The site on this STAS domain-containing protein from Nocardia posed a mixed chemical problem. Its largely helical surface set leucine and valine side chains beside acidic residues and histidines, so a binder had to cover nonpolar groups without stranding the polar ones nearby. The binder was a nanobody (VHH), and both chains are numbered sequentially. Every structure and binding outcome came from prediction, not measurement.

Target sequence: MQGPRRKGLDGMGQQWSGFEIATEARDTAVVVTAAGEVDMVTAVRLREALDAAQRTSGIPTVLDLSRIDFFDSSGLEVLVDLHHRARLRVVASAAVRRPLGVTGLDRVLDVYDDLAAALAG

Starting nanobody: EVQLVESGGGVVQPGGSLRLSCVASRINFSSTWMAWYRQTPGNQRDWLATITTRSRAVYADSVKGRFTVSRDNAKNTVYLQMNSLRPEDTALYYCRDAMNDYWGQGTLVTVSS

The two are predicted to dock like this:
Amino acid sequence: MQGPRRKGLDGMGQQWSGFEIATEARDTAVVVTAAGEVDMVTAVRLREALDAAQRTSGIPTVLDLSRIDFFDSSGLEVLVDLHHRARLRVVASAAVRRPLGVTGLDRVLDVYDDLAAALAG
Amino acid sequence: EVQLVESGGGVVQPGGSLRLSCVASRINFSSTWMAWYRQTPGNQRDWLATITTRSRAVYADSVKGRFTVSRDNAKNTVYLQMNSLRPEDTALYYCRDAMNDYWGQGTLVTVSS
Repeated sequence: MQGPRRKGLDGMGQQWSGFEIATEARDTAVVVTAAGEVDMVTAVRLREALDAAQRTSGIPTVLDLSRIDFFDSSGLEVLVDLHHRARLRVVASAAVRRPLGVTGLDRVLDVYDDLAAALAG
Repeated sequence: EVQLVESGGGVVQPGGSLRLSCVASRINFSSTWMAWYRQTPGNQRDWLATITTRSRAVYADSVKGRFTVSRDNAKNTVYLQMNSLRPEDTALYYCRDAMNDYWGQGTLVTVSS
């Protein structure tokens, strides 16, 4: 797992993004893992990965946001849109749980403390 | 200062309908999420529904299928259409700017014979 390295064109001295996203198909779920910050720009990448995960499988999608440090309304809109398509399991850091709580999304999404719990579902 | 003003409350019989409005001023309405809550005496405010800037909505199970939230950004207004009302829907109804944590003063809905 890569840390919060944000390497730009020179590879070492400049930070330009800390956002990472990866998708892994497992026997019981498709796991989409994101790290860093979700904002207006990076939410596009998050949406694209989740759209792909939901289209390519008949099994649940687990979204692992445990390594997310910042999560704004752009990220929340992604979760709302995907929730309308299918039940989404979400592993949430504190930075993600707070905005879920203030918007009521924690009352409609399946939110978990860690990936093992979300996979056991 | 920010103001959220609810209206449309009243007395209605079971099975009836009401439409609540919440007019916002001095906020960037088109850029925030709006929510509806209700409160009965002695209890905390209960979340009912939230609507995104793109007019997508999520609902609490207790009201799904009976209540519909919508918004009109040109009028800085969020609505709650309440159908098939039941006596347990009797409450003070609040709108909220969820992203900035502003609340209205509430409008009373009473469902009784």

Initially, the binder's Trp33 in CDR1 lay against target Leu76, Glu77, Val80, Thr103 and Leu105, while framework Trp47 covered target Gly104, Arg107 and Val108. CDR2 supplied further packing, hydrogen bonds and salt bridges, and Arg96 in CDR3 hydrogen-bonded to the backbone of target Val102.

The first variant, Val58Asp/Tyr59Arg in CDR2, was predicted to bind far more weakly than the starting design. Val58 had nestled against target Val80, Leu105 and Val108, whereas Tyr59 only grazed Val108. No reliable complex emerged. Burying a carboxylate among nonpolar groups was a plausible cause, although the two edits were not separated.

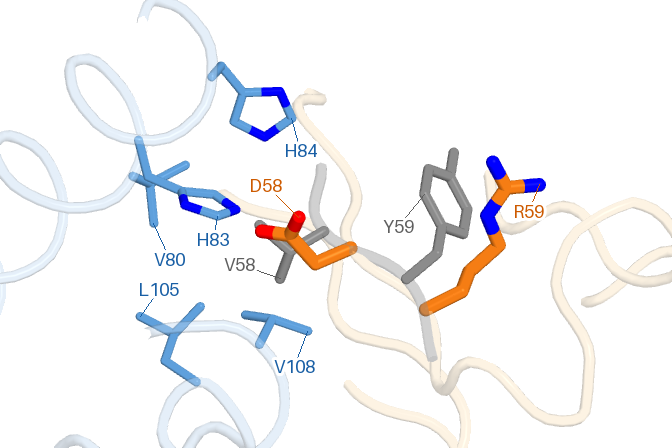
Val58Asp/Tyr59Arg, with old side chains in gray, new ones in orange and target Val80, His83, His84, Leu105 and Val108 in blue. These views use one predicted model apiece and draw its polar contacts as dashes; the text follows the consensus of the predictions, so the two can differ.

For Thr50Gln in CDR2, the computed change in binding was a large decrease. Thr50 had hydrogen-bonded to the backbone of target Thr103, and the variant could not be placed with confidence. Glutamine can also form hydrogen bonds, but was probably too long for this close approach.

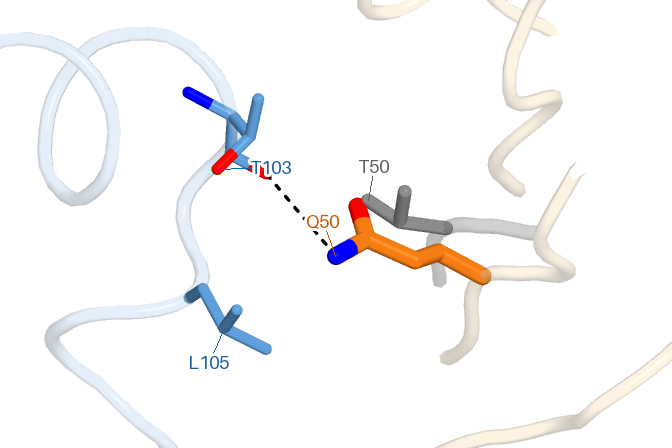
Thr50Gln beside target Thr103 and Leu105.

Adding Thr50Leu/Val58Ala was expected to make binding much weaker. Leucine lacked the hydroxyl for bonding to target Thr103, and alanine offered less surface to target Val80, Leu105 and Val108. Either loss could have explained the absence of a convincing pose.

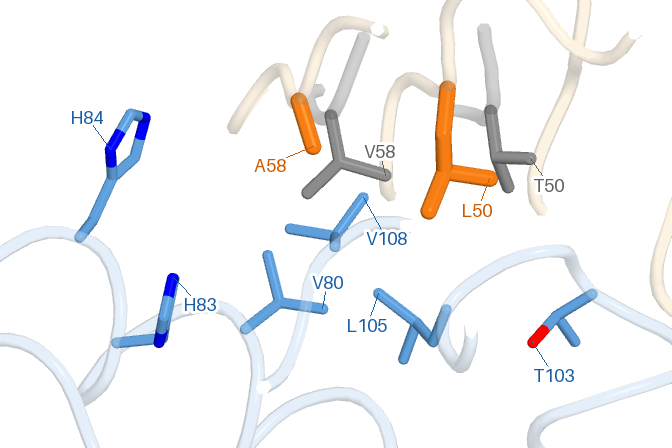
Thr50Leu/Val58Ala near target Val80, Thr103, Leu105 and Val108.

The Ala98Ile variant, in CDR3, had stronger predicted binding than the starting design. Alanine had scarcely reached target Val102, whereas isoleucine rested against target Thr103. The larger nonpolar side chain apparently outweighed the accompanying loss of the hydrogen bond from binder Arg96 to target Val102. This edit was carried forward.

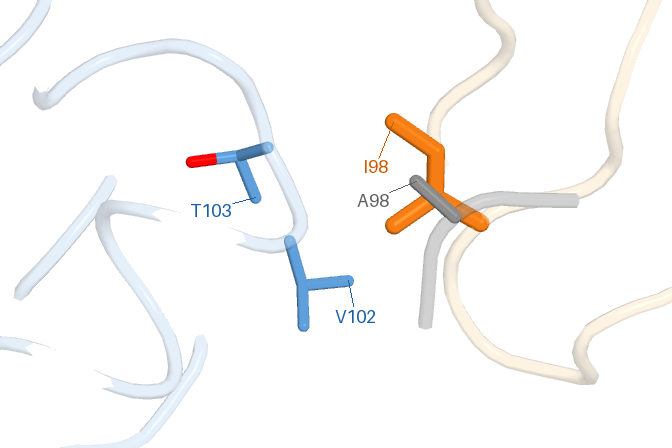
Ala98Ile beside target Val102 and Thr103.

For Arg56Gly in CDR2, modelled binding decreased relative to the new best design so far. Arginine had formed a salt bridge with target Asp81 and leaned on His84, while glycine only brushed target Val80. Removing the side chain probably cost packing and loosened the loop, so the lost charge was not necessarily responsible.

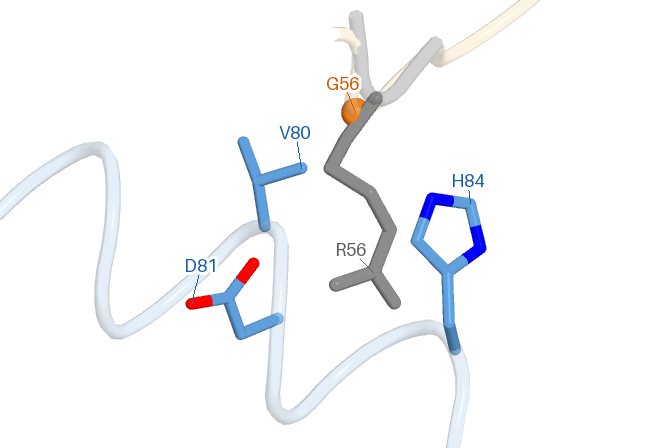
Arg56Gly near target Val80, Asp81 and His84.

Introducing Arg96Pro in CDR3 was predicted to weaken binding greatly. Arg96 by then made only glancing contact with target Val102, and proline made no steady contact, while binder Trp33 and Arg54 actually gained packing. The contacts did not explain the decline; proline may have distorted the base of the loop.

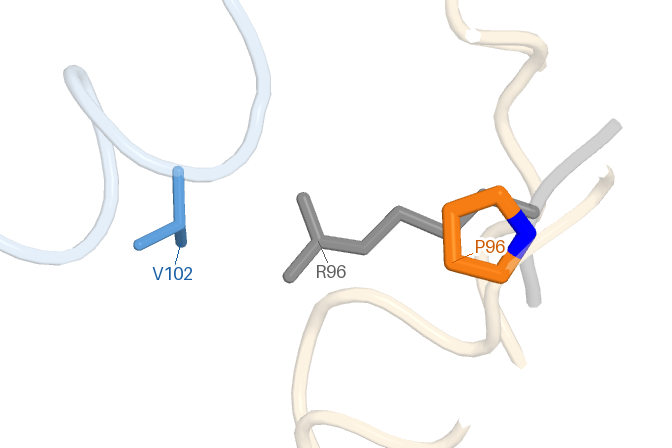
Arg96Pro near target Val102.

The Trp33Ser variant bound far more weakly in the prediction than the best design so far. The indole had spanned target Leu76, Glu77, Val80 and Thr103, and without it no dependable pose was found. A small polar side chain presumably left that broad patch uncovered.

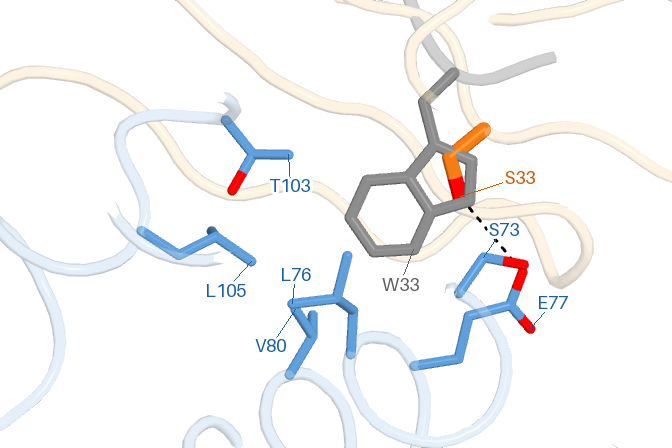
Trp33Ser facing target Leu76, Glu77, Val80 and Thr103.

For Thr53Trp in CDR2, the predicted change was a decrease in binding. Threonine had hydrogen-bonded to target Glu77; tryptophan did too, and added packing against Glu77 and target Ser73. These contacts gave no clear reason for the loss, though the bulky ring may have suited this polar spot poorly.

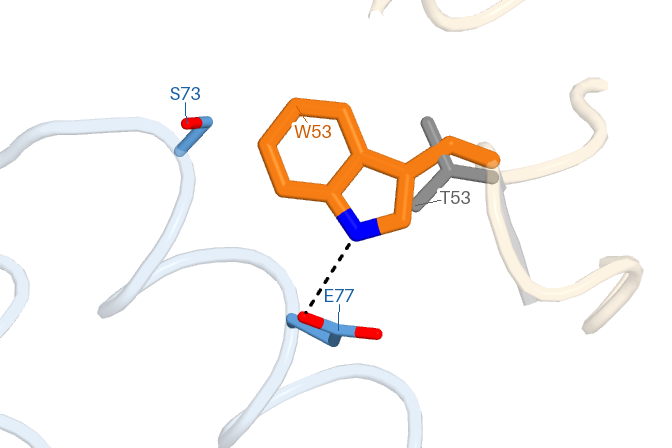
Thr53Trp beside target Ser73 and Glu77.

Adding Ala57Gly/Arg96Asp was expected to weaken binding sharply. The backbone of Ala57 in CDR2 had hydrogen-bonded to target His84, and Arg96 had skimmed target Val102; the variant's placement was uncertain. Extra loop flexibility or the charge reversal could have been responsible.

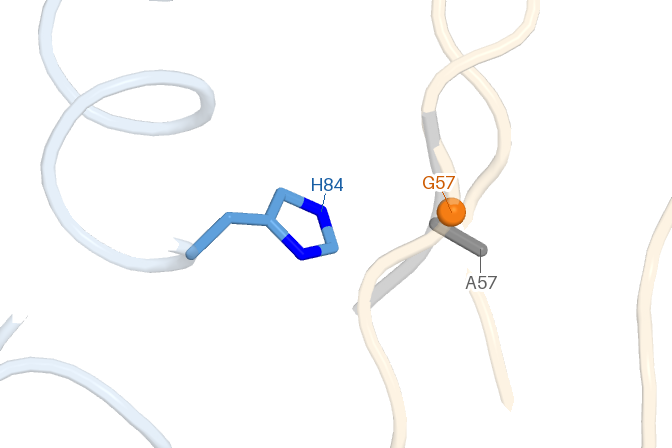
Ala57Gly beside target His84.

The Thr52Pro variant, in CDR2, showed stronger computed binding than the best design so far. Proline sat against target Val80 as threonine had, but its surroundings changed. Binder Ser55 and the backbone of Arg54 gained hydrogen bonds to target Glu77, and binder Trp33 reached target Leu105, while binder Arg56 lost its salt bridge to target Asp81. Proline's restricted backbone may have held the loop in a shape suited to Glu77. The edit was retained alongside Ala98Ile.

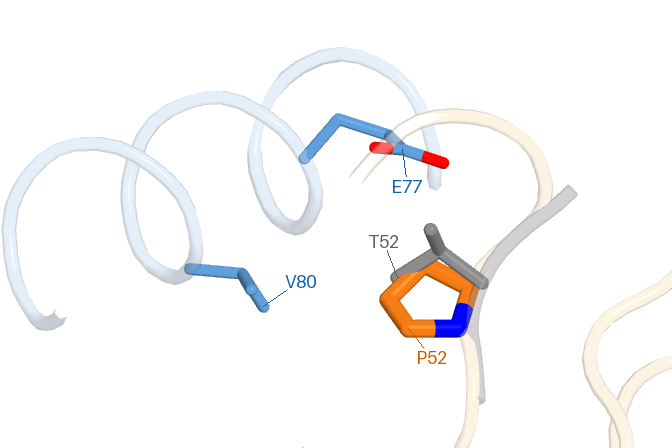
Thr52Pro near target Glu77 and Val80.

For Met99Phe in CDR3, predicted binding was essentially unchanged. Methionine had contacted target Ser73, and phenylalanine extended that contact to Leu76 and Thr103. The wider footprint brought no clear benefit by itself, and the variant was not adopted.

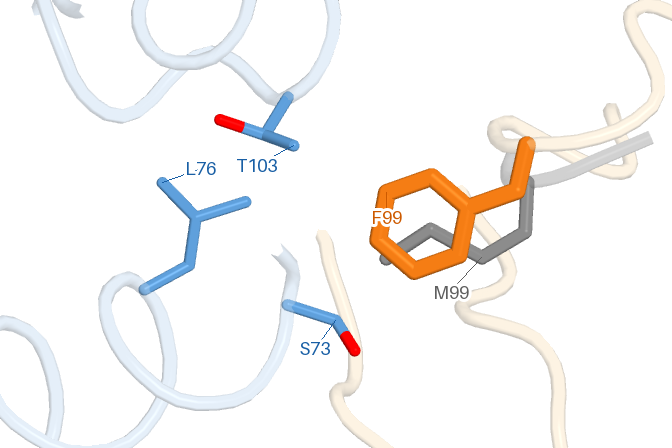
Met99Phe facing target Ser73, Leu76 and Thr103.

Introducing Tyr59His was expected to make little difference to binding. Both rings only grazed target Val108, consistent with a position at the rim of the interface. Tyrosine was kept.

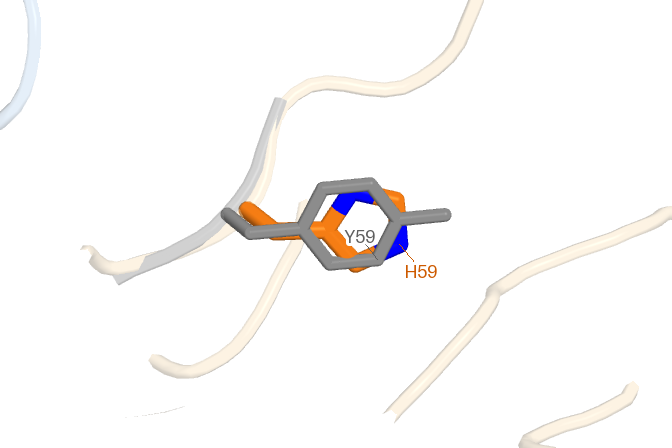
Tyr59His, with no target residue close enough to be drawn.

The Trp33Glu/Ser55Gln variant had far weaker modelled binding than the best design so far. Trp33 had covered the nonpolar patch and hydrogen-bonded to target Glu77, while Ser55 in CDR2 had bonded to target Glu77 and Asp81 and lain against Val80. The nanobody took a different pose, with Glu33 just reaching target Val80 and Gln55 brushing target His83, His84 and Val108. A carboxylate probably suited neither the patch nor its acidic neighbour, though losing the serine may also have mattered.

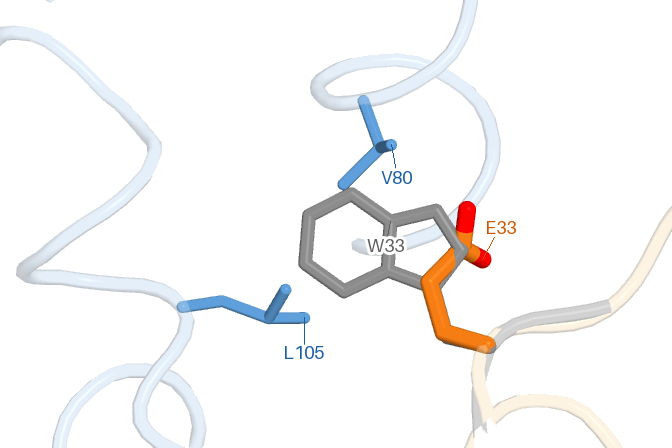
Trp33Glu near target Val80 and Leu105, with the old binder laid onto the new pose.

For Trp33Val/Arg56Val, computed binding fell steeply. The edits replaced both the broad indole and the arginine that had rested on target His84 and bonded to it through the backbone. No credible pose remained. Valine was plausibly too small to stand in for tryptophan despite being nonpolar, but neither edit was tested alone.

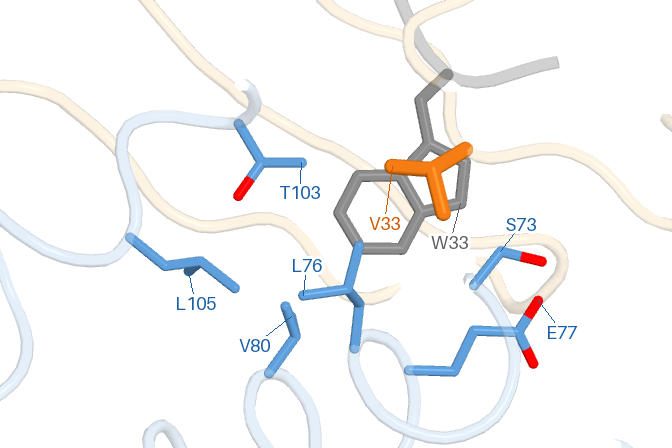
Trp33Val facing target Leu76, Val80, Thr103 and Leu105.

Adding Thr50Asn/Ala57Leu was predicted to make binding much weaker. The original residues had hydrogen-bonded to target Thr103 and His84, respectively, and the new complex was too uncertain to interpret. Both bonds involved backbone atoms, so larger or differently shaped side chains may have obstructed the close approach they required.

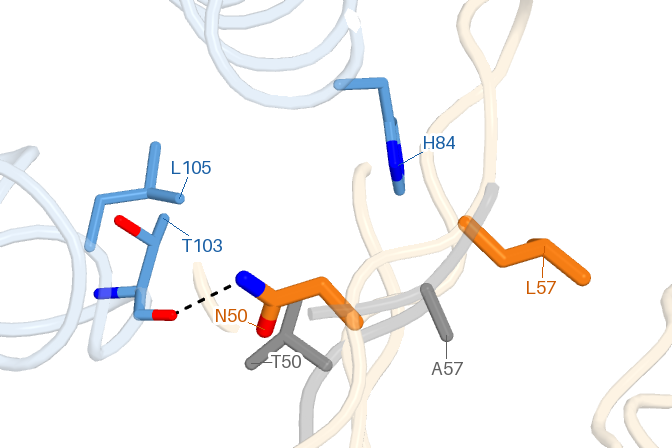
Thr50Asn/Ala57Leu near target His84, Thr103 and Leu105.

The Trp33His variant was computed to bind far more weakly than the best design so far. With tryptophan's packing and its hydrogen bond to target Glu77 removed, the nanobody found no well-defined position. Aromatic character alone seemed insufficient, histidine being smaller and more polar.

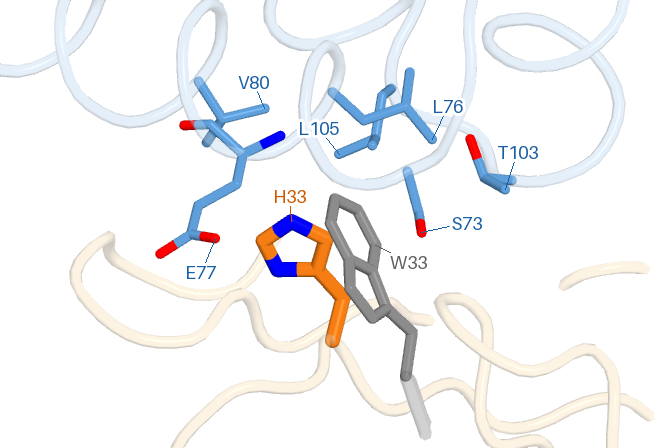
Trp33His facing target Leu76, Glu77, Val80, Thr103 and Leu105.

For Tyr59Glu, there was no appreciable change in predicted binding. Glutamate, like tyrosine, made only marginal contact with target Val108, so its charge could probably remain in water. The edit was not carried forward.

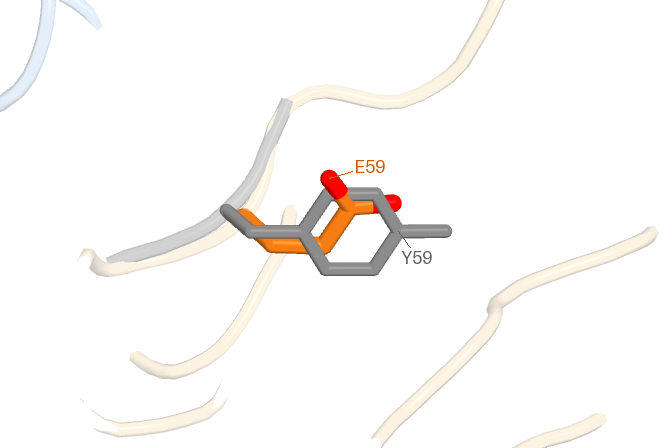
Tyr59Glu, with no target residue near enough to be shown.

Adding Arg56Leu/Met99Phe was expected to make binding tighter, and both edits were kept. Leu56 preserved arginine's packing and backbone hydrogen bond with target His84, while Phe99 again reached beyond target Ser73 to Leu76 and Thr103. Because Met99Phe alone had been neutral on the same design, the gain depended on Arg56Leu, either by itself or together with Phe99. With the salt bridge already gone, leucine may have covered His84 without the cost of confining a flexible, charged side chain.

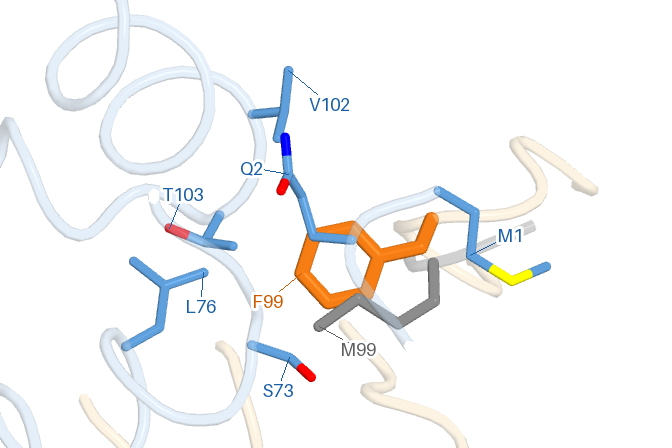
Met99Phe near target Ser73, Leu76, Val102 and Thr103.

The best design overall carried Thr52Pro/Arg56Leu/Ala98Ile/Met99Phe. Its interface was modelled with confidence, and its predicted binding was far stronger than at the start.

Final nanobody: EVQLVESGGGVVQPGGSLRLSCVASRINFSSTWMAWYRQTPGNQRDWLATIPTRSLAVYADSVKGRFTVSRDNAKNTVYLQMNSLRPEDTALYYCRDIFNDYWGQGTLVTVSS

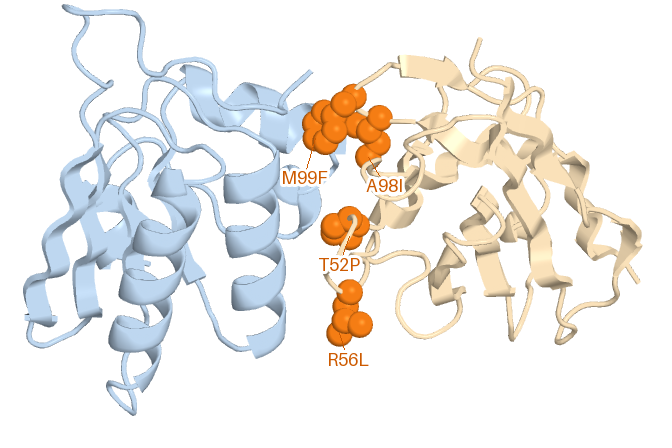
The whole final complex, with the target in pale blue, the binder in pale orange and side chains that differ from the start as orange spheres.

Against this target, the predictions favored tryptophan at binder position 33, covering the patch around target Leu76, Val80 and Leu105, and a compact threonine at position 50, bonded to the backbone of target Thr103. Binder Trp47 and Val58 covered the area around target Val108, although neither was edited alone. In CDR3, isoleucine at position 98 added useful nonpolar bulk against target Val102 and Thr103, and phenylalanine was accommodated at 99.

Along the polar side, the favored CDR2 had proline at position 52 and met target Glu77 and Asp81 with hydrogen bonds from residues 53 to 55, needing no salt bridge. Binder Leu56 and the backbone of Ala57 engaged target His84, while binder position 59 tolerated histidine or glutamate. The predictions argued against smaller residues at 33, longer ones at 50, tryptophan at 53, glycine at 56, proline at 96 and, less certainly, a charged or smaller side chain at 58.